# Reading a nanobody interface with a CHAD domain-containing protein

The target was a CHAD domain-containing protein from Geobacteraceae, and the sequence used may represent a single domain of it.

Target sequence: MKQEDVLHSDVINYFSTEFTALEERLKSGRLEDYRERVLVSRKIAEAVHLLSPYVRSDPRARHLVRNAEALKKELLSVRALIARQLLQKDKQSLLQAILTRKKVRRSDDLAG

Starting nanobody (VHH): QLQLVESGGGLVQAGGSLRLSCTASGRTGNMGWFRQGPGKEREFVALIGGDGGSTYYADSVKGRFTISRDNAKNTLYLQMNSLKSEDTAVYYCAASLSFFTLDEEGFYWGKGTRVTVSS

Structure prediction before any mutation:
């Protein structure tokens, strides 16, 4: 058995598993902290670098890299983080209005 | 729960062609074909990425088989040409929800469709 063939397959399989886990964390809302997203995006970049020797010859490596770059871009999307923060503030504002029992103009608009 | 339904299997003469289809019950990431011949372990045949750009084939079928997908129909295809007796197997459709899953532990599976290649 050639050593290069075993290492090649192990690298592909290792990162397939790691990226699947990261994808699941993102889809399930368990990667929402911006600092954590930056750290994970750096780990993805390191993984892409380690896959680079295989990209020319192995379509599995090319597939992993293409989708890993898309995942990195999703993690670093500032628009998505800003939109989520605004939504959270709207929920807090609505809750506060309900708790004070006042009919704030915004509360009336939300109800209508 | 993702469900996969294969069709298109049957009896075919050596040198002939056959086209397998697999319809998924919802959106999928990666999709592929595996097969299990008589007395053999299940083996990889072909994989196509959910992004539509990546295909990968086992060496034993490269140049003879073509994998494709129609995302509008949630359907996977395998065009099998120049069939050999060694291609006789139950063919299984496999799919993941993930764009990163490459091995069988992470796939949902169809029930399989039988292909018999006679000499």
């Amino acid at each position: 058995m050639k050593q290069e063939d075993v290492l090649h397959s192990d690298v592909i399989n290792y990162f397939s598993t790691e990226f699947t886990a990261l994808e699941e964390r993102l889809k399930s809302g368990r990667l929402e902290d911006y600092r954590e997203r930056v750290l994970v995006s750096r780990k993805i970049a390191e993984a892409v670098h380690l896959l680079s020797p295989y990209v020319r010859s192995d379509p599995r490596a090319r597939h992993l890299v293409r989708n890993a770059e898309a995942l990195k871009k999703e993690l670093l999307s500032v628009r998505a983080l800003i939109a989520r923060q605004l939504l959270q503030k709207d929920k807090q504002s609505l809750l506060q209005a309900i708790l004070t029992r006042k009919k704030v103009r915004r509360s009336d608009d939300l109800a209508g | 729960q993702l469900q996969l339904v294969e069709s298109g299997g049957g009896l075919v003469q050596a040198g002939g062609s056959l086209r397998l289809s697999c319809t998924a019950s919802g959106r999928t990431g990666n999709m592929g074909w595996f097969r299990q011949g008589p007395g053999k372990e299940r083996e990889f045949v072909a994989l196509i990425g959910g992004d539509g750009g990546s295909t990968y084939y086992a060496d034993s079928v490269k140049g003879r088989f073509t994998i494709s997908r129609d995302n509008a129909k949630n359907t996977l295809y395998l065009q099998m040409n120049s069939l050999k007796s060694e291609d006789t197997a139950v063919y299984y459709c496999a799919a993941s929800l993930s764009f990163f899953t490459l091995d069988e532990e992470g796939f949902y599976w169809g029930k399989g469709t039988r292909v018999t290649v006679s000499s």

Both chains are numbered sequentially, without an antibody numbering scheme. The site was a helical surface formed by two stretches of the target, one bearing I12, S16, F19, T20, E23 and K27, and the other P59, R60, H63, L64, R66, N67, A68 and L71. Every structure and binding outcome here came from prediction, and nothing was measured.

Each variant was made from the current lead and compared with it. The first lead was the starting nanobody, which could not be placed reliably on the target.

## 1. G53E

G53E was predicted to bind worse than the start. Neither design had a dependable position on the target, so contacts could not explain the difference.

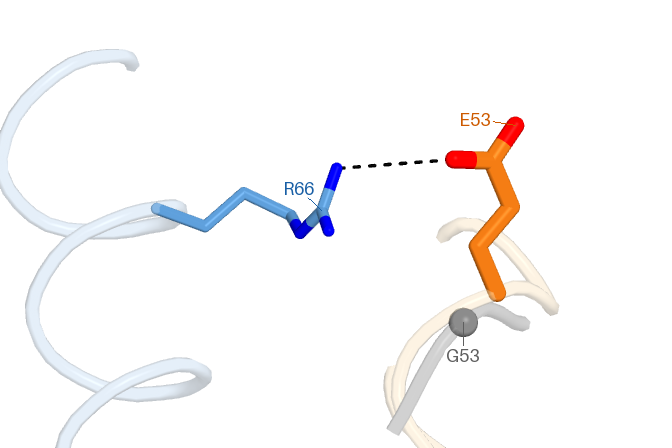
G53E near target R66, with the old residue in gray, the new side chain in orange and the target in blue. Each close-up shows one of several predicted models, with close polar atoms joined by dashes; the discussion ignores those that don't recur across predictions.

## 2. G106R

G106R increased predicted affinity and became the current lead. The nanobody now adopted a well-defined pose, in which its R106 formed a salt bridge with target E24. Glycine has no side chain to offer, whereas arginine is long and positively charged, so reaching this carboxylate may have helped orient the binder.

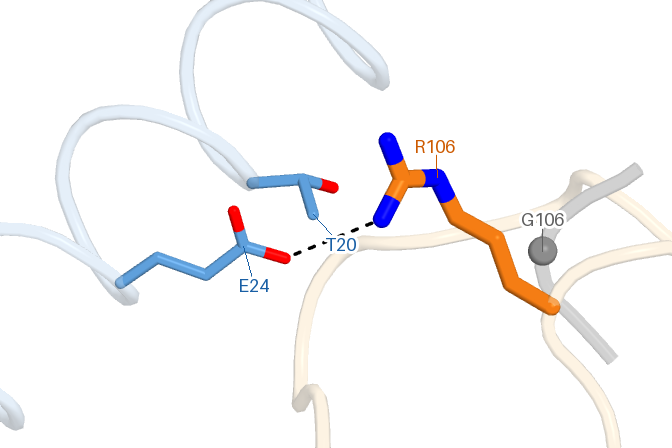
G106R with target T20 and E24.

## 3. S98T

S98T was predicted to be severely damaging. Binder S98 had made a hydrogen bond to target E23, and the variant had no reliable pose. Threonine keeps the hydroxyl but adds a methyl group next to the backbone, so the branching may have disturbed the loop's local geometry.

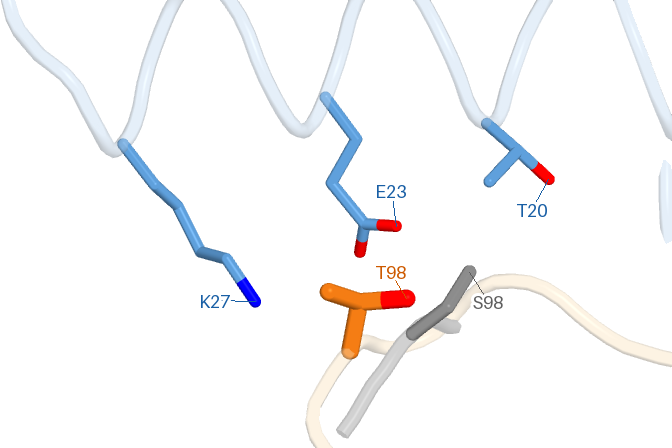
S98T laid onto the lead's pose, with target T20, E23 and K27.

## 4. F100A+T101Y

F100A+T101Y scored far below the current lead. Binder F100 had nestled against target F19, T20, E23, L64, N67, A68 and L71, while the backbones of F100 and T101 hydrogen-bonded to target S16 and T20, respectively. The variant's placement was uncertain. Alanine probably left a hydrophobic gap, although the bulky tyrosine could also have contributed.

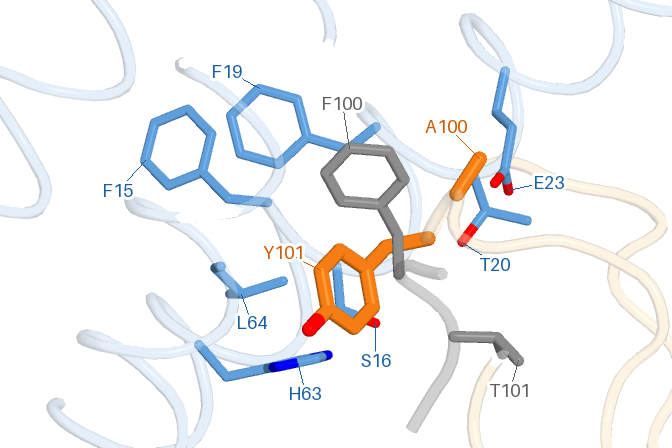
F100A+T101Y laid onto the lead's pose, with target residues including S16, F19, T20 and L64.

## 5. G53Y+Y56R

The predicted effect of G53Y+Y56R was negative. Binder G53 had only grazed target R66, but Y56 had rested against target P59 and H63 and hydrogen-bonded to the histidine. No clear pose remained. Trading that ring for a positive charge near target R60 may have been unfavorable, but neither substitution was tested alone.

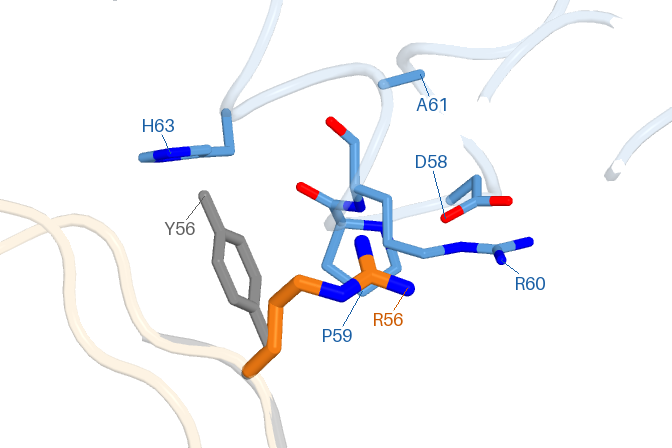
Y56R laid onto the lead's pose, with target residues including P59, R60 and H63.

## 6. F100M

F100M sharply decreased predicted affinity. The binder's phenylalanine had bridged both stretches of the target site, and with methionine the complex was no longer well defined. Methionine is also hydrophobic, so this single substitution suggested that the broad, rigid shape of the ring mattered too.

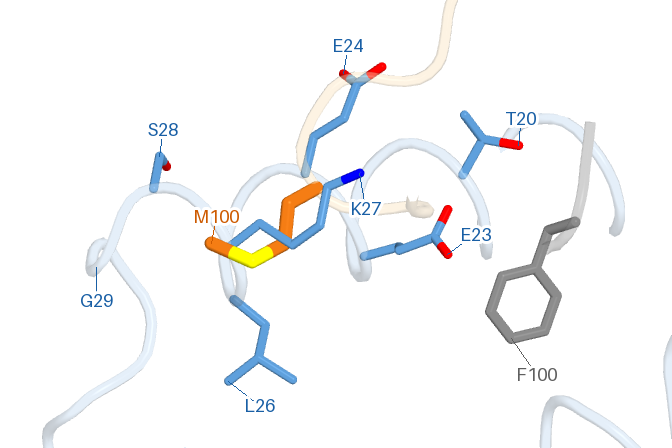
F100M laid onto the lead's pose, with target residues including T20, E23, E24 and K27.

## 7. L97R+R106F

L97R+R106F was predicted to bind much worse. Binder L97 had made only glancing contact with target E23 and K27, while R106 had paired with target E24. The variant could not be placed reliably. Phenylalanine cannot form that salt bridge, and arginine at 97 may have been repelled by K27, so either could have been responsible.

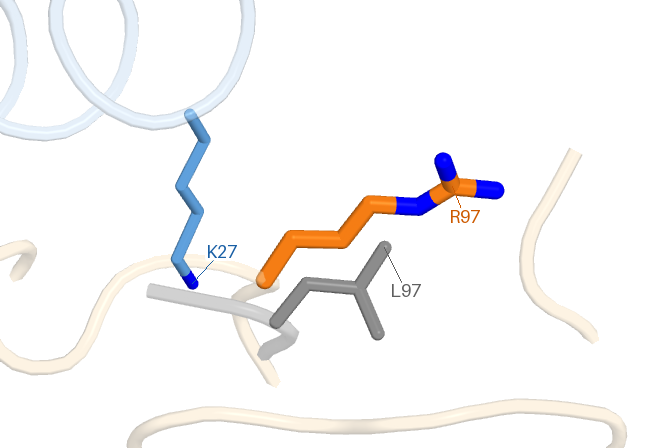
L97R beside target K27.

## 8. N30L+Y56F

N30L+Y56F had a strongly negative predicted effect. Binder N30 and Y56 had both hydrogen-bonded to target H63, with Y56 also lying against it and P59. Leucine and phenylalanine roughly preserve size but lack the polar groups, which might explain why the pose became uncertain.

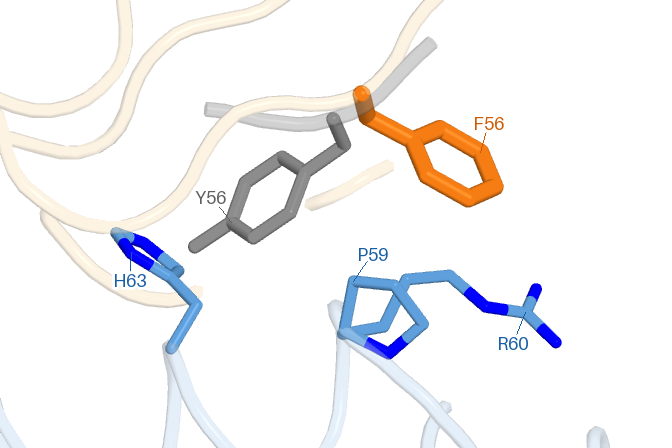
Y56F with target P59, R60 and H63.

## 9. D51P+G53R

Predicted affinity fell steeply with D51P+G53R. Binder D51 had formed a salt bridge with target R66, which G53 just brushed, and no dependable pose survived. The pair removed a negative charge and added a positive one beside an arginine, a plausible electrostatic penalty. Proline may also have strained the loop.

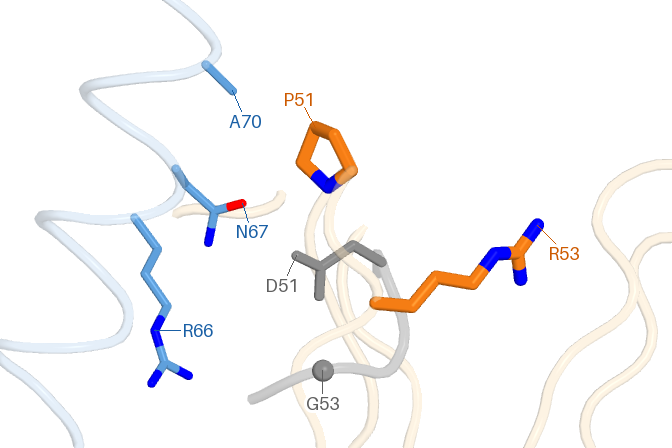
D51P+G53R with target R66, N67 and A70.

## 10. Y56K+T101S

Y56K+T101S scored below the current lead. Binder Y56 had contacted target P59 and H63, and T101 had made a backbone hydrogen bond to target T20. The new contacts could not be assigned. Serine could in principle keep a backbone bond, making the loss of the ring a reasonable but unproven explanation.

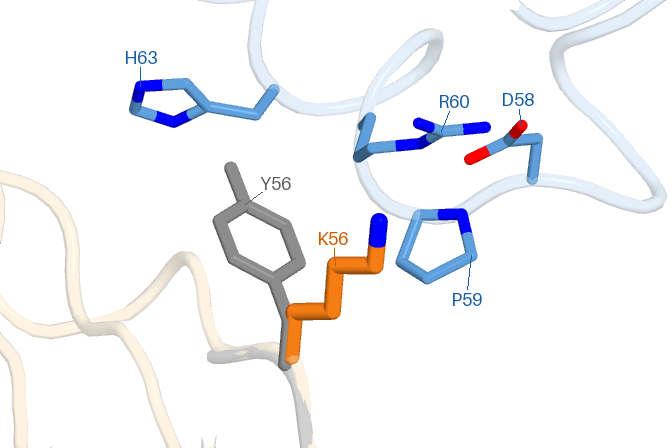
Y56K laid onto the lead's pose, with target D58, P59, R60 and H63.

## 11. N30L

N30L alone was predicted to be highly damaging. Binder N30 had hydrogen-bonded to target H63, and with leucine the nanobody had no settled position, suggesting that the polar amide mattered. This substitution was enough to account for a large loss like that of variant 8, leaving the effect of Y56F unknown.

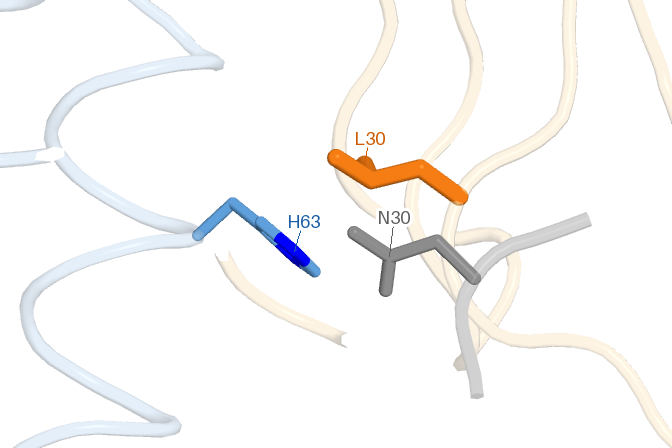
N30L beside target H63.

## 12. D51Y+S54P

D51Y+S54P was predicted to bind far worse. Binder D51 had paired with target R66 and S54 had leaned on target H63, but the variant's pose was unreliable. As in variant 9, the aspartate was removed while a proline was introduced, so lost charge and an altered backbone could not be told apart.

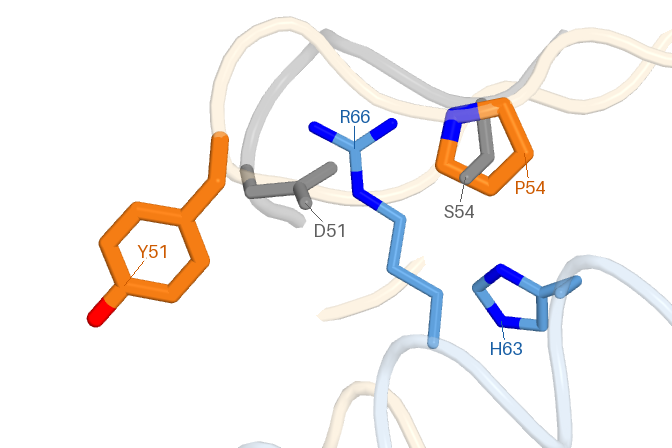
D51Y+S54P laid onto the lead's pose, with target H63 and R66.

## 13. S98M

S98M greatly decreased predicted affinity. Methionine's side chain cannot replace the hydrogen bond from binder S98 to target E23, and no trustworthy pose emerged. A long, nonpolar chain was perhaps a poor neighbor for this acidic patch.

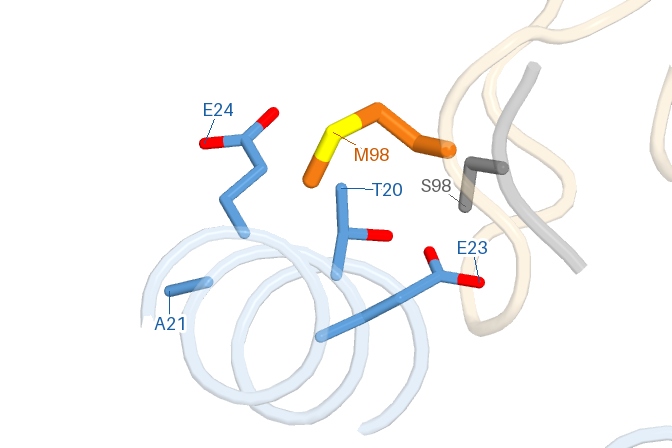
S98M laid onto the lead's pose, with target T20, A21, E23 and E24.

## 14. S54E+S98Y

S54E+S98Y was predicted to be tolerated, scoring about level with the current lead, and was not carried forward. Binder position 54 shifted its contact from target H63 to R66. Y98 gave up serine's hydrogen bond to target E23 and instead lay across T20, E23, E24 and K27. Binder F100 gained backbone hydrogen bonds to target T20 and E23, and T101 gained a hydrogen bond to T20. These gains may have offset the losses, and in this pairing serine was dispensable at 98.

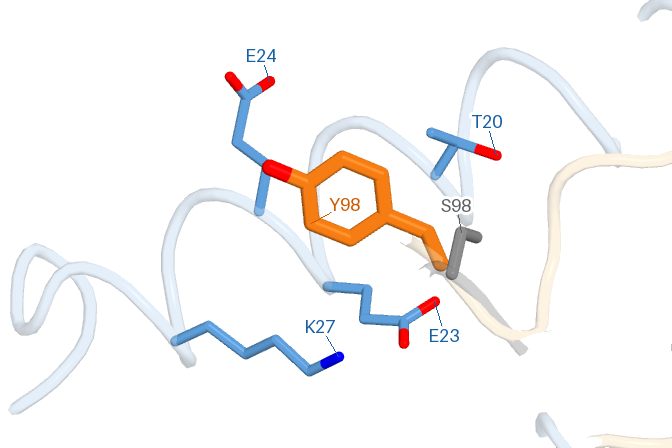
S98Y with target T20, E23, E24 and K27.

## 15. F99Y+R106F

The predicted effect of F99Y+R106F was negative. Binder F99 had made backbone hydrogen bonds to target E23 and H63, which tyrosine could in principle retain, but the variant had no clear placement. Losing the salt bridge from R106 to target E24 was the likelier cause, though the added hydroxyl could not be excluded.

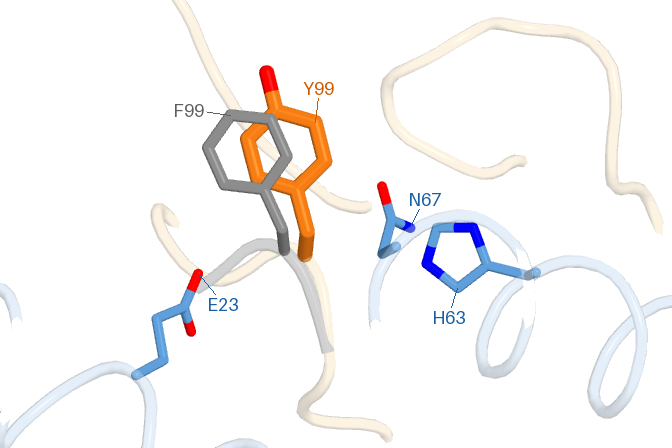
F99Y with target E23, H63 and N67.

## 16. L97R+R106Y

L97R+R106Y scored far below the current lead. The light contacts of binder L97 with target E23 and K27, and the R106 salt bridge to target E24, gave way to an undefined pose. Tyrosine offers a hydroxyl but no positive charge, and the result resembled variant 7. Both carried L97R, so position 106 could not be blamed alone.

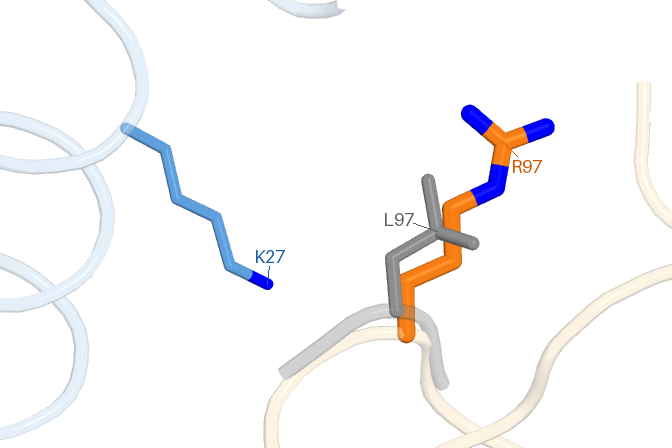
L97R next to target K27.

## 17. S54T+S98G

S54T+S98G was predicted to bind worse. Binder S54 had touched target H63 and S98 had hydrogen-bonded to target E23, whereas the variant's contacts were uncertain. Glycine removes the hydroxyl and loosens the backbone, while threonine adds bulk near H63, and either might have unsettled the interface.

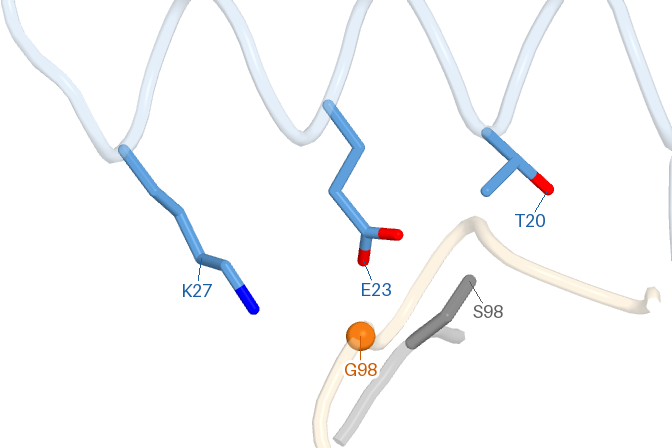
S98G laid onto the lead's pose, with target T20, E23 and K27.

## 18. F99N+T101N

F99N+T101N was predicted to bind much better and became the current lead, retaining G106R. Binder N99 preserved the backbone hydrogen bonds to target E23 and H63 and added a side-chain hydrogen bond to E23. N101 kept the backbone bond to target T20, and binder S54 gained a hydrogen bond to H63. A small amide probably suited the charged E23 better than a phenyl ring did, but the gain could be credited only to the pair.

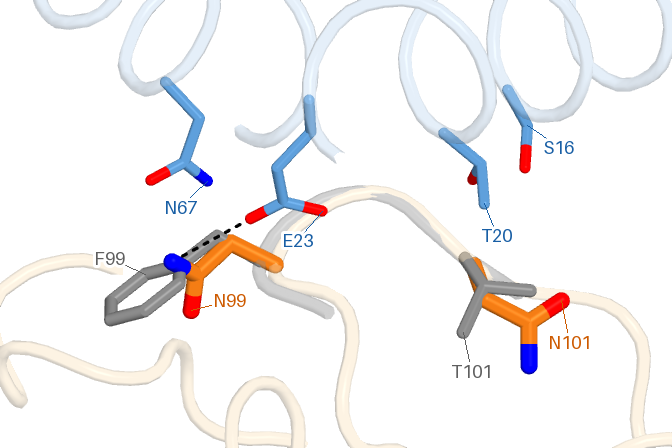
F99N+T101N with target S16, T20, E23 and N67.

## 19. E105S+F107Y

E105S+F107Y was predicted to be advantageous and became the current lead. Neither binder position touched the target consistently before or after, so contacts did not explain the gain. An indirect effect on the loop around R106 was possible but untested.

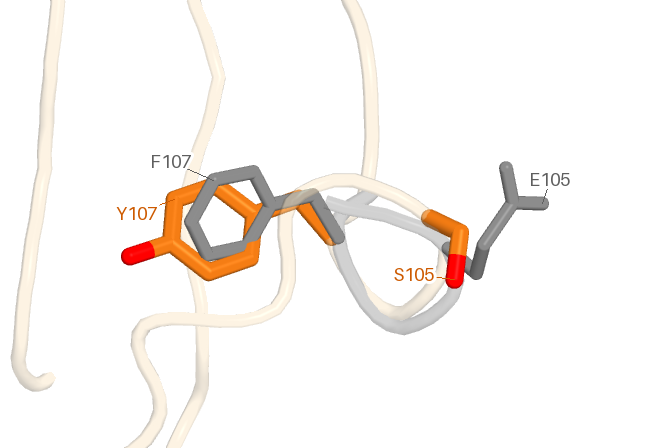
E105S+F107Y, with no target residue close enough to be drawn.

## What this target wants from a binder

The best design was variant 19, carrying F99N+T101N+E105S+G106R+F107Y. It was predicted to bind far better than the start, and its interface was modelled with confidence.

Final sequence: QLQLVESGGGLVQAGGSLRLSCTASGRTGNMGWFRQGPGKEREFVALIGGDGGSTYYADSVKGRFTISRDNAKNTLYLQMNSLKSEDTAVYYCAASLSNFNLDESRYYWGKGTRVTVSS

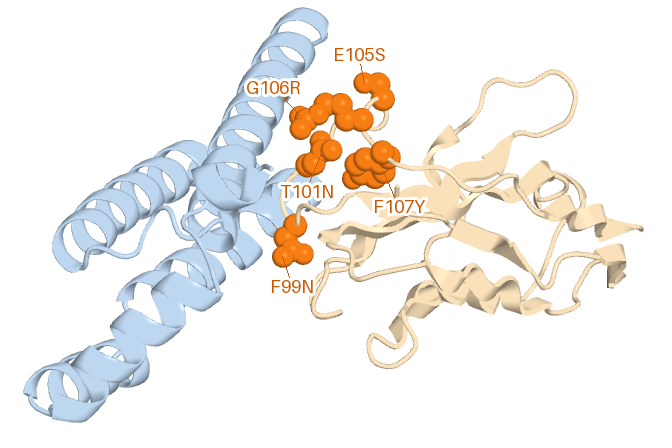
The whole final complex, with the target in pale blue, the binder in pale orange and the side chains that differ from the start as orange spheres.

The predictions favored a hydrophobic anchor surrounded by polar contacts. Binder F100 supplied the anchor, setting its aromatic ring among target F19, L64, A68, L71 and their neighbors, while binder L102 lay against target S16, R60 and L64. Small polar side chains suited the flanking positions: S98 hydrogen-bonded to target T20 and E23, and N99, favored together with N101, also bonded to E23. Backbone hydrogen bonds at binder positions 97 and 99 to 102 suggested that the loop's shape mattered as well.

Around target H63, the favored design kept hydrogen-bonding side chains at N30 and S54 and an aromatic ring at Y56. Complementary charges also appeared useful, with binder D51 facing target R66. Arginine at 106 helped on its own, although its salt bridge to target E24 was not among the final design's contacts.

The clearest things to avoid, each predicted to be very damaging alone, were methionine at 100, leucine at 30, and threonine or methionine at 98. Size alone did not explain position 98, since tyrosine was tolerated alongside S54E. Paired substitutions argued more tentatively against prolines at 51 or 54, positive charges at 53, 56 or 97, and aromatic replacements for R106.